# A nanobody against an anti-sigma factor antagonist

The target was an anti-sigma factor antagonist from Actinomycetota. Its binding site combined a helical face with a neighbouring strand and loops.

Target sequence: MTLELKEAEYNSCLVISIFGEVDMGSSPQLRTKIIRSVNEGHVNLILDLTSVDFLDSAGLGTIIGALRRVRSQNGDLLLVCPEERIQSIFMLCDLDKVFKFYLTSNEAVDAYKGINSL

Starting nanobody (VHH): QVQLVESGGGLVQAGGSLRLSCAASGSISNILAKGWYRQAPGKERELVAAINFDGIIAYADSVKGRFTISRDNAKNTVYLQMNSLKPEDTAVYYCNFRTPTRSGGFYDSERYWGKGTPVTVSS

This is the structural model for those sequences.
């Protein structure tokens, strides 16, 4: 397991920063963190993929499941994905139009502030 | 302006094969993914196969084992070998190239589309 998760809480959202590989072996750790976060009332999520080294179909499935979970609670999930290699993985599965992508976590946080402030 | 041009479509009997080609008429830099989509009459356009710049490939479940995507990076060309064709594969097939779009706040890919090549599979 080469996955590390860090979080930063904001008034409008929760940022989960992901470090390492997101694959069949590590995806349960990410899924568990997301489920716990949603159960604690965090329905506006940001997954920060800046430090993700590898992402396969199991990892994508976990991220899709996270989007479905927060949307069932009237929330949303935004992605921070500055690296083109990781972005291209989403393109392979036609998911680049399913998620909203941002260059930095600050930009993603600001997107939630605009929604919640208006 | 850059155009994508598909070729290789046509009429084929069920069980037959076709090979589609798609090339750009000019230069497109920083292509992150190339793919094939299809649209049958009355249906939405769906992804068939895609290949990213690292050579990682994805297929729709309905075509796995029958279709093979490949590319020639020197020519900015993408191919789709379609074997064991079924009447359900009848559609207009489109190629698509995707490049990153970089703007503050929210990203979307820039998408280049061909005009499509019809494929008809008769029973």
């Amino acid at each position: 397991m080469t996955l590390e998760l860090k979080e930063a809480e904001y008034n409008s959202c929760l940022v989960i920063s992901i470090f390492g590989e997101v694959d069949m072996g590590s995806s349960p750790q990410l899924r568990t963190k997301i489920i716990r976060s949603v159960n604690e009332g965090h329905v506006n999520l940001i997954l920060d993929l800046t430090s993700v080294d590898f992402l396969d179909s199991a990892g994508l499935g976990t991220i899709i499941g996270a989007l479905r979970r927060v949307r069932s609670q009237n929330g949303d999930l935004l992605l921070v994905c500055p690296e083109e290699r990781i972005q291209s993985i989403f393109m392979l599965c036609d998911l680049d139009k399913v998620f909203k992508f941002y260059l930095t976590s600050n930009e993603a946080v600001d997107a939630y502030k605009g929604i919640n402030s208006l | 302006q850059v155009q994508l041009v598909e070729s290789g479509g046509g009429l084929v009997q069920a069980g037959g094969s076709l090979r589609l080609s798609c090339a750009a008429s000019g230069s497109i830099s920083n292509i992150l993914a190339k793919g094939w989509y299809r649209q049958a009459p009355g249906k939405e356009r769906e992804l068939v196969a895609a290949i990213n710049f690292d050579g990682i490939i994805a297929y729709a479940d309905s075509v796995k084992g029958r279709f093979t995507i490949s590319r020639d990076n020197a020519k900015n060309t993408v191919y789709l070998q379609m074997n064991s064709l079924k009447p359900e594969d009848t559609a207009v097939y489109y190629c698509n190239f995707r490049t990153p779009t970089r703007s503050g706040g929210f990203y979307d890919s820039e998408r280049y589309w061909g005009k499509g090549t019809p494929v008809t599979v008769s029973s």

Residues are numbered sequentially along each chain, not by an antibody scheme. Every binding verdict here was computed from structures that were themselves predicted, with nothing measured. Each variant was built on and compared with the incumbent, the best design up to that point.

## Contacts along the target's helical face

R102S replaced a CDR3 arginine that formed a salt bridge with target E84. It seemed to hurt predicted binding badly. No reliable pose emerged, perhaps because a short, neutral serine could not replace the charge pairing.

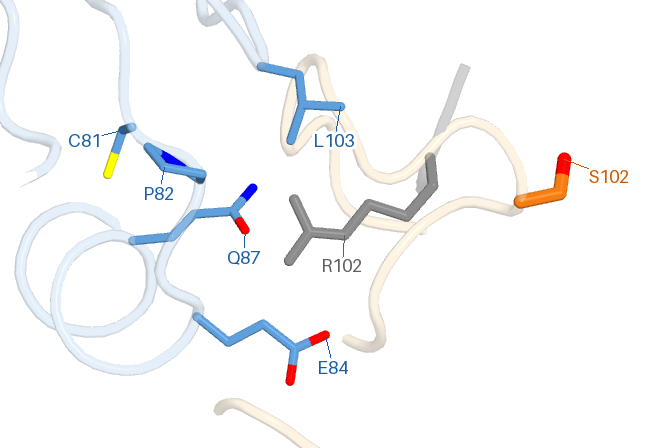
R102S overlaid on the earlier pose near target E84 and Q87, with the old side chain gray, the new one orange and target residues blue. Here and below, any dashes link polar atoms that lie close in one sampled model; a bond that most other predictions lack is treated as absent in the text.

L32V shortened a CDR1 leucine that rested against target E84 and M91. Under this edit, modelled binding was much worse. The complex could not be placed with confidence; valine, which branches closer to the backbone, may have fitted the spot poorly.

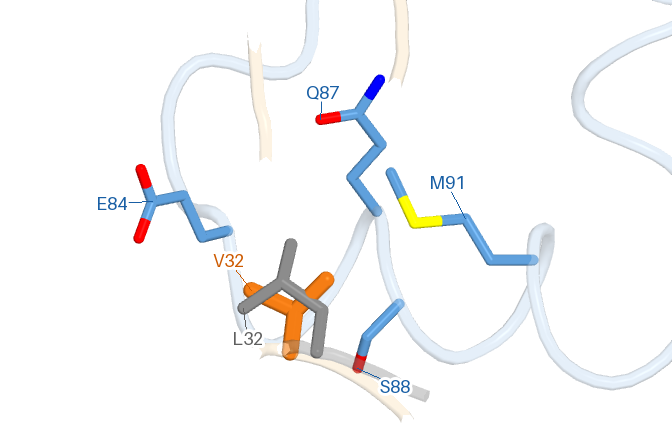
L32V beside target E84, S88 and M91.

I56P changed a CDR2 isoleucine lying against target L92. The computed verdict was strongly detrimental, and the pose was uncertain. Proline may have both removed nonpolar contact and strained the backbone.

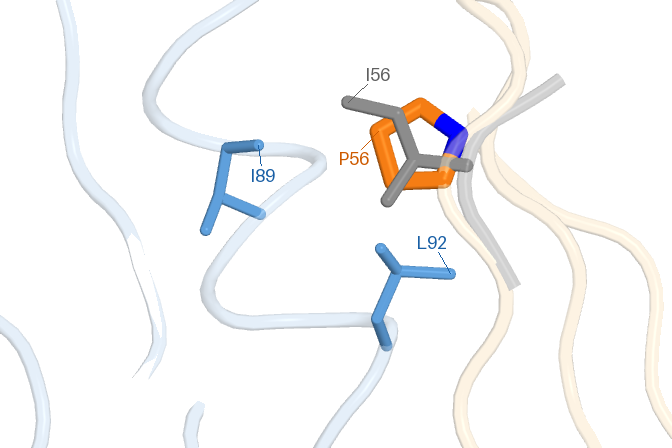
I56P overlaid on the earlier pose near target I89 and L92.

N52F replaced a CDR2 asparagine that hydrogen-bonded to target S88 and touched both it and L92. The variant showed a large loss of predicted affinity and no dependable pose. Phenylalanine could not make that hydrogen bond and was probably too bulky.

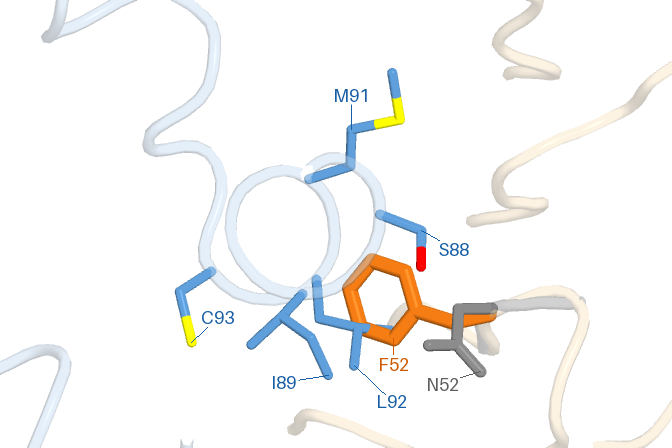
N52F overlaid on the earlier pose near target S88 and L92.

## CDR3 at the acidic patch and the strand

R98P removed a CDR3 arginine that paired with target D94 and D96, lay against M91 and hydrogen-bonded to its backbone. The edit was predicted to impair binding severely. No convincing complex formed, plausibly because proline stripped away the charge and constrained the base of the loop.

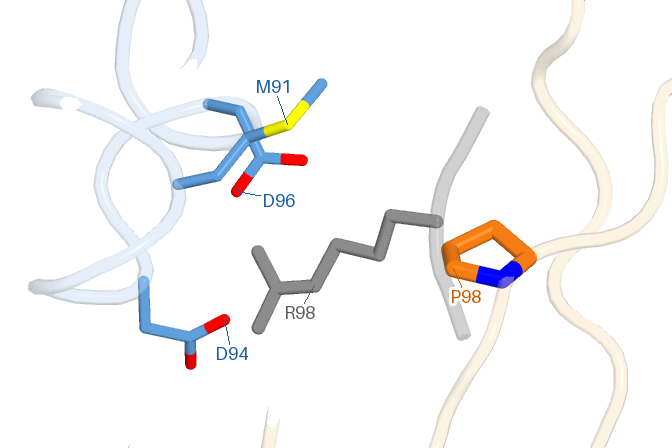
R98P overlaid on the earlier pose near target M91, D94 and D96.

Y107K replaced a CDR3 tyrosine that covered target F101, Y102 and L103 and hydrogen-bonded to the backbones of F101 and L103. It seemed to help predicted binding and was carried forward.

The lysine itself held no steady contact. Instead, binder T101 met target F101, and binder S103 touched target Y102 and bonded to the L103 backbone. Binder R98 and S109 lost hydrogen bonds, and binder F106 left target K100. The benefit may have come from rearranging the loop.

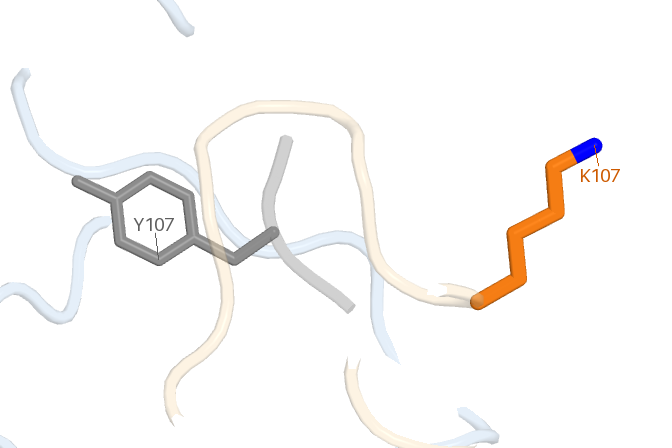
Y107K with the old binder overlaid on the new pose and no target residue near enough to draw.

## The CDR1 and CDR2 surface and the CDR3 tip

I56F put an aromatic ring in place of the isoleucine touching target L92. Under it, expected binding was far worse, with no trustworthy pose. The ring was probably the wrong size or shape for this nonpolar contact.

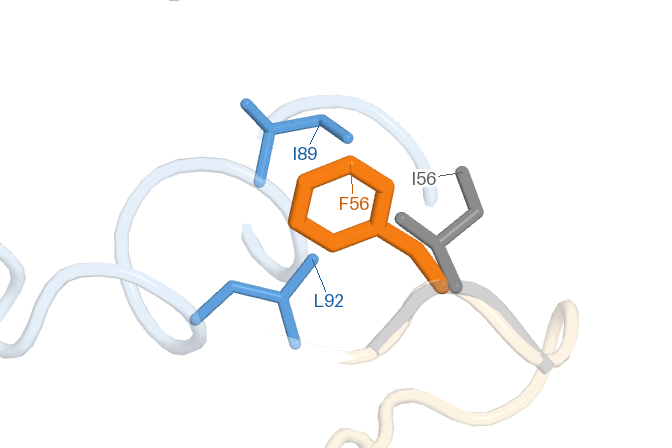
I56F overlaid on the earlier pose near target I89 and L92.

L32A cut back the leucine touching target E84 and M91. The computed verdict was detrimental. Alanine kept M91 but lost E84, and binder T101 and S103 left the target strand, although CDR3 gained polar contacts elsewhere.

Leucine's reach probably mattered. The contacts did not explain why alanine cost less than valine had in the starting design.

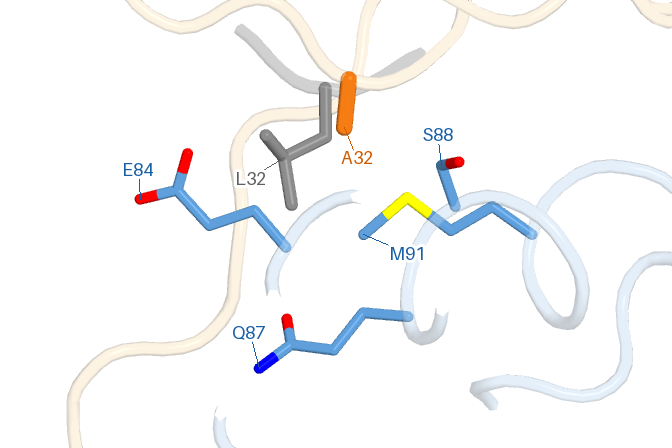
L32A beside target E84, S88 and M91.

N52Y/S103H/G104I enlarged three binder residues. N52 had hydrogen-bonded to target S88; S103 had touched target Y102 and bonded to E107 and the L103 backbone; G104 had paired backbones with target F101. Predicted affinity fell steeply, and no secure pose was found. Crowding was plausible, but no single edit could be blamed.

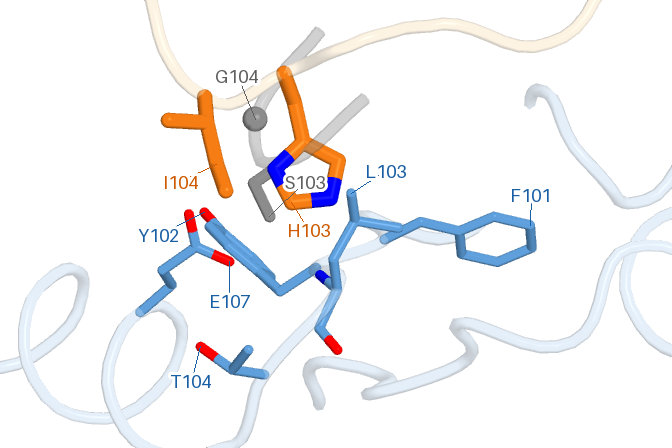
S103H and G104I overlaid on the earlier pose near target F101, Y102, L103 and E107.

## CDR3 charges and neighbouring contacts

R98K exchanged the arginine that touched target M91 and paired with D94 and D96. The edit was predicted to improve binding and joined Y107K in the incumbent.

Lysine preserved those contacts, while binder R111 gained a salt bridge to target D96. Unlike proline, it kept the charge, and its smaller head may have let both binder residues share the acidic patch.

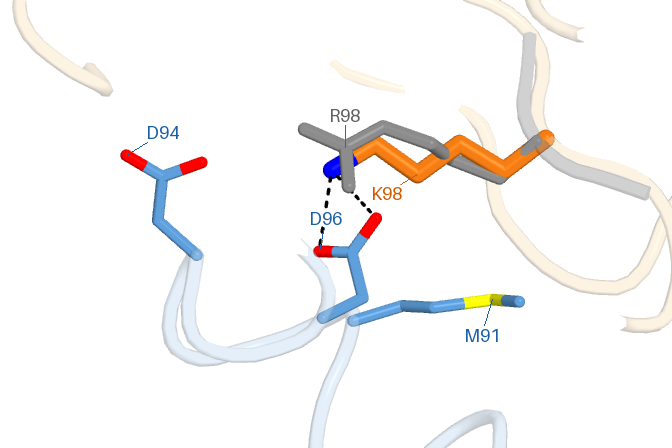
R98K beside target M91, D94 and D96.

A33V/F106R/S109T changed a CDR1 alanine touching target M91, a CDR3 phenylalanine touching target M91, D96 and F101, and a CDR3 serine with no steady partner. The combination seemed to help predicted binding and became the incumbent.

The pose shifted. Binder V33 reached target S88, M91 and L92, binder R106 lay against target K100 and Y102, and binder T109 touched target M91 and hydrogen-bonded to D96. Binder K107 now bonded to the target backbone at C81 and P82, and binder R102 paired with target E107, while L47, N52 and A58 of the binder each lost some packing. Fuller coverage of the helix and a reseated CDR3 may both have contributed, but the edits' shares could not be separated.

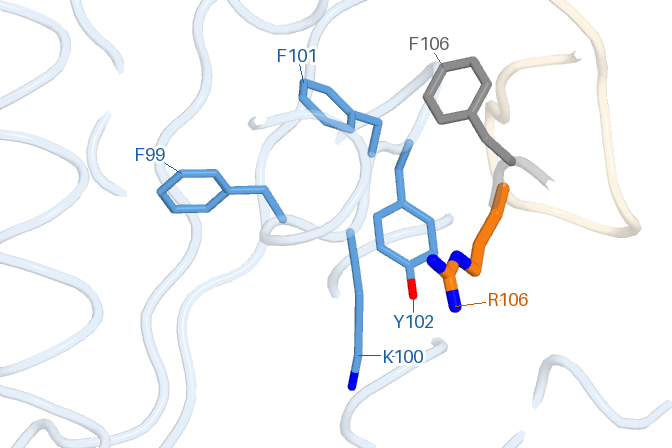
F106R near target K100, F101 and Y102, with the old binder overlaid on the new pose.

D54P/G105A/K107R altered a CDR2 aspartate touching target R85, a CDR3 glycine grazing the strand region, and the lysine that now lay along target F101 to L103 and hydrogen-bonded to C81, P82, Q87 and F101. Under these edits, modelled binding was essentially unaffected, so the incumbent stayed.

Proline still touched target R85, and alanine met target Y102 and E107. Arginine kept the lysine's contacts and added a salt bridge to target E84. The additions were apparently minor or offset by other costs.

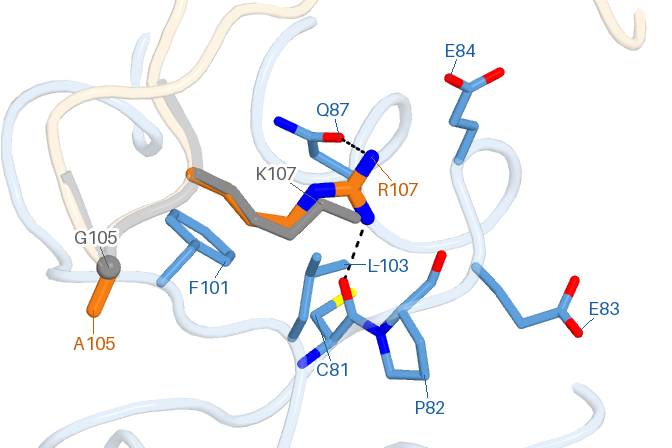
K107R and G105A near target C81, P82, E84, Q87 and F101.

I51V/P100G/R111K changed a CDR2 isoleucine that brushed target L92, a CDR3 proline that brushed target E84, Q87 and M91, and a CDR3 arginine bridging target D94 and D96 beside the like-charged K97. The computed verdict was detrimental.

Valine's contact stayed faint, glycine made no steady contact, and lysine paired only with target D96. Binder R102 and T109 lost polar contacts, though binder K98 and G105 gained some. A looser loop or the missing D94 bridge could have been responsible.

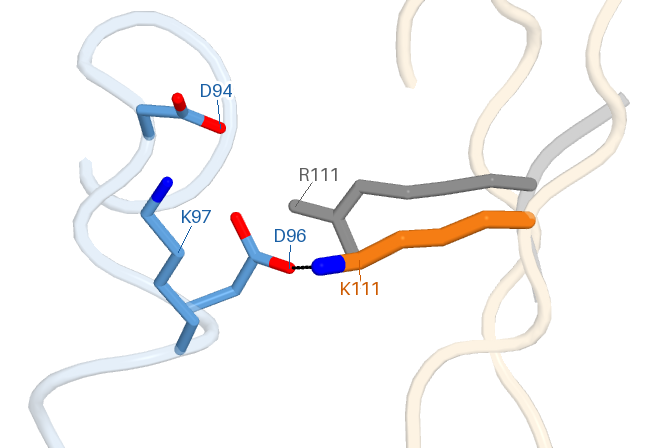
R111K beside target D94, D96 and K97.

## Around target S88 and L92

I56L swapped the isoleucine, by then touching target I89 and L92, for its isomer. Predicted affinity was about level, and the incumbent stayed. Leucine kept only L92. Together with the proline and phenylalanine variants, this suggested a preference for a medium-sized, open-chain aliphatic residue.

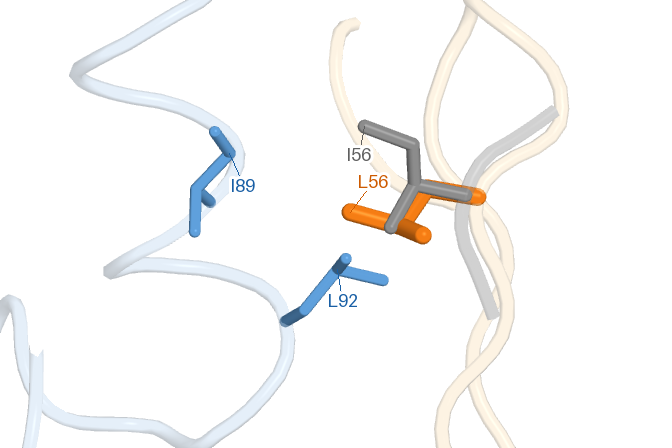
I56L beside target I89 and L92.

L32F/N52D/K98Y replaced the leucine on target E84 and M91, the asparagine bonded to target S88, and the lysine paired with target D94. The combination was predicted to impair binding severely.

Phenylalanine and aspartate kept their predecessors' partners, while tyrosine offered target D94 a hydrogen bond in place of a salt bridge. Binder N30 lost its bond to target E84 and binder V33 left target S88 and L92, despite new CDR3 contacts with target K97. Added bulk and altered charge were both plausible causes.

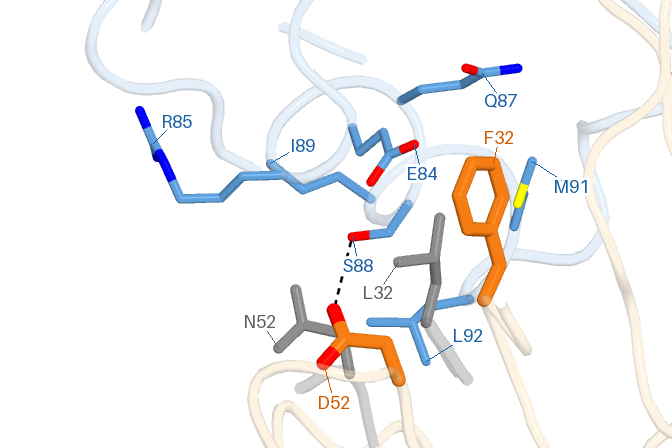
N52D and L32F near target E84, S88, M91 and L92.

N52H changed only the asparagine that bonded to target S88 and touched L92. It seemed to hurt predicted binding badly. Histidine kept the S88 bond and added one to the target R85 backbone, but lost L92. Binder F53 came off target E84 and S88, and binder R102 lost target E107, although some packing appeared elsewhere.

A hydrogen bond alone was evidently insufficient. As with phenylalanine, the ring probably disturbed the surrounding fit.

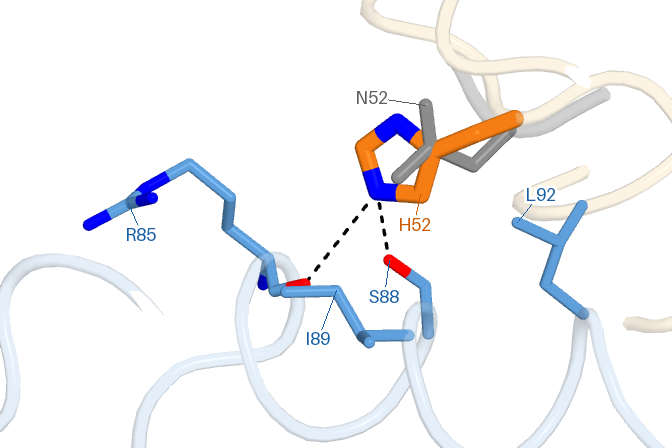
N52H beside target R85, S88 and L92.

## What the target wants from a binder

The best design carried A33V/R98K/F106R/Y107K/S109T. It had a confidently modelled interface and far better predicted binding than the start.

Final sequence: QVQLVESGGGLVQAGGSLRLSCAASGSISNILVKGWYRQAPGKERELVAAINFDGIIAYADSVKGRFTISRDNAKNTVYLQMNSLKPEDTAVYYCNFKTPTRSGGRKDTERYWGKGTPVTVSS

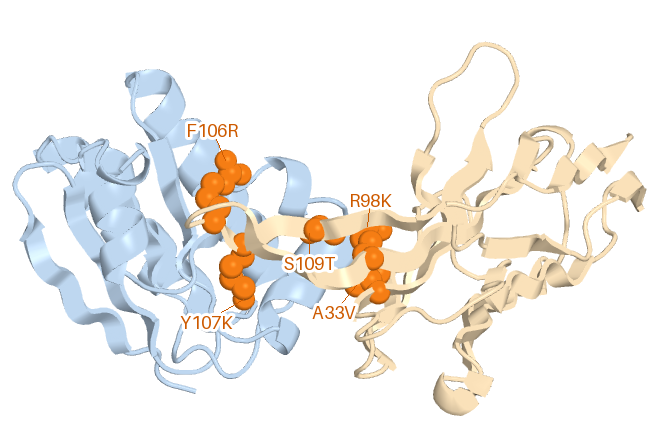
The final complex, with the target pale blue, the binder pale orange and side chains that differ from the start as orange spheres.

On the target's helical face, the predictions favored aliphatic side chains of closely matched size: binder L32 over target M91, and isoleucine or leucine at binder 56 against target L92. Target S88 was best served by the compact, neutral N52 of the binder.

At target D94 and D96, they favored positive charge, with lysine at binder 98 and arginine retained at 111. Binder R102 was worth keeping for an acidic partner, and binder K107 ended up along the target strand, where a variant with arginine did about as well. Binder V33, R106 and T109 were supported only as a group.

The predictions argued against shortening binder L32 or R102, placing rings at binder 52 or 56, and putting proline at binder 98. Extra polar contacts did not reliably help, especially when neighbouring packing was lost.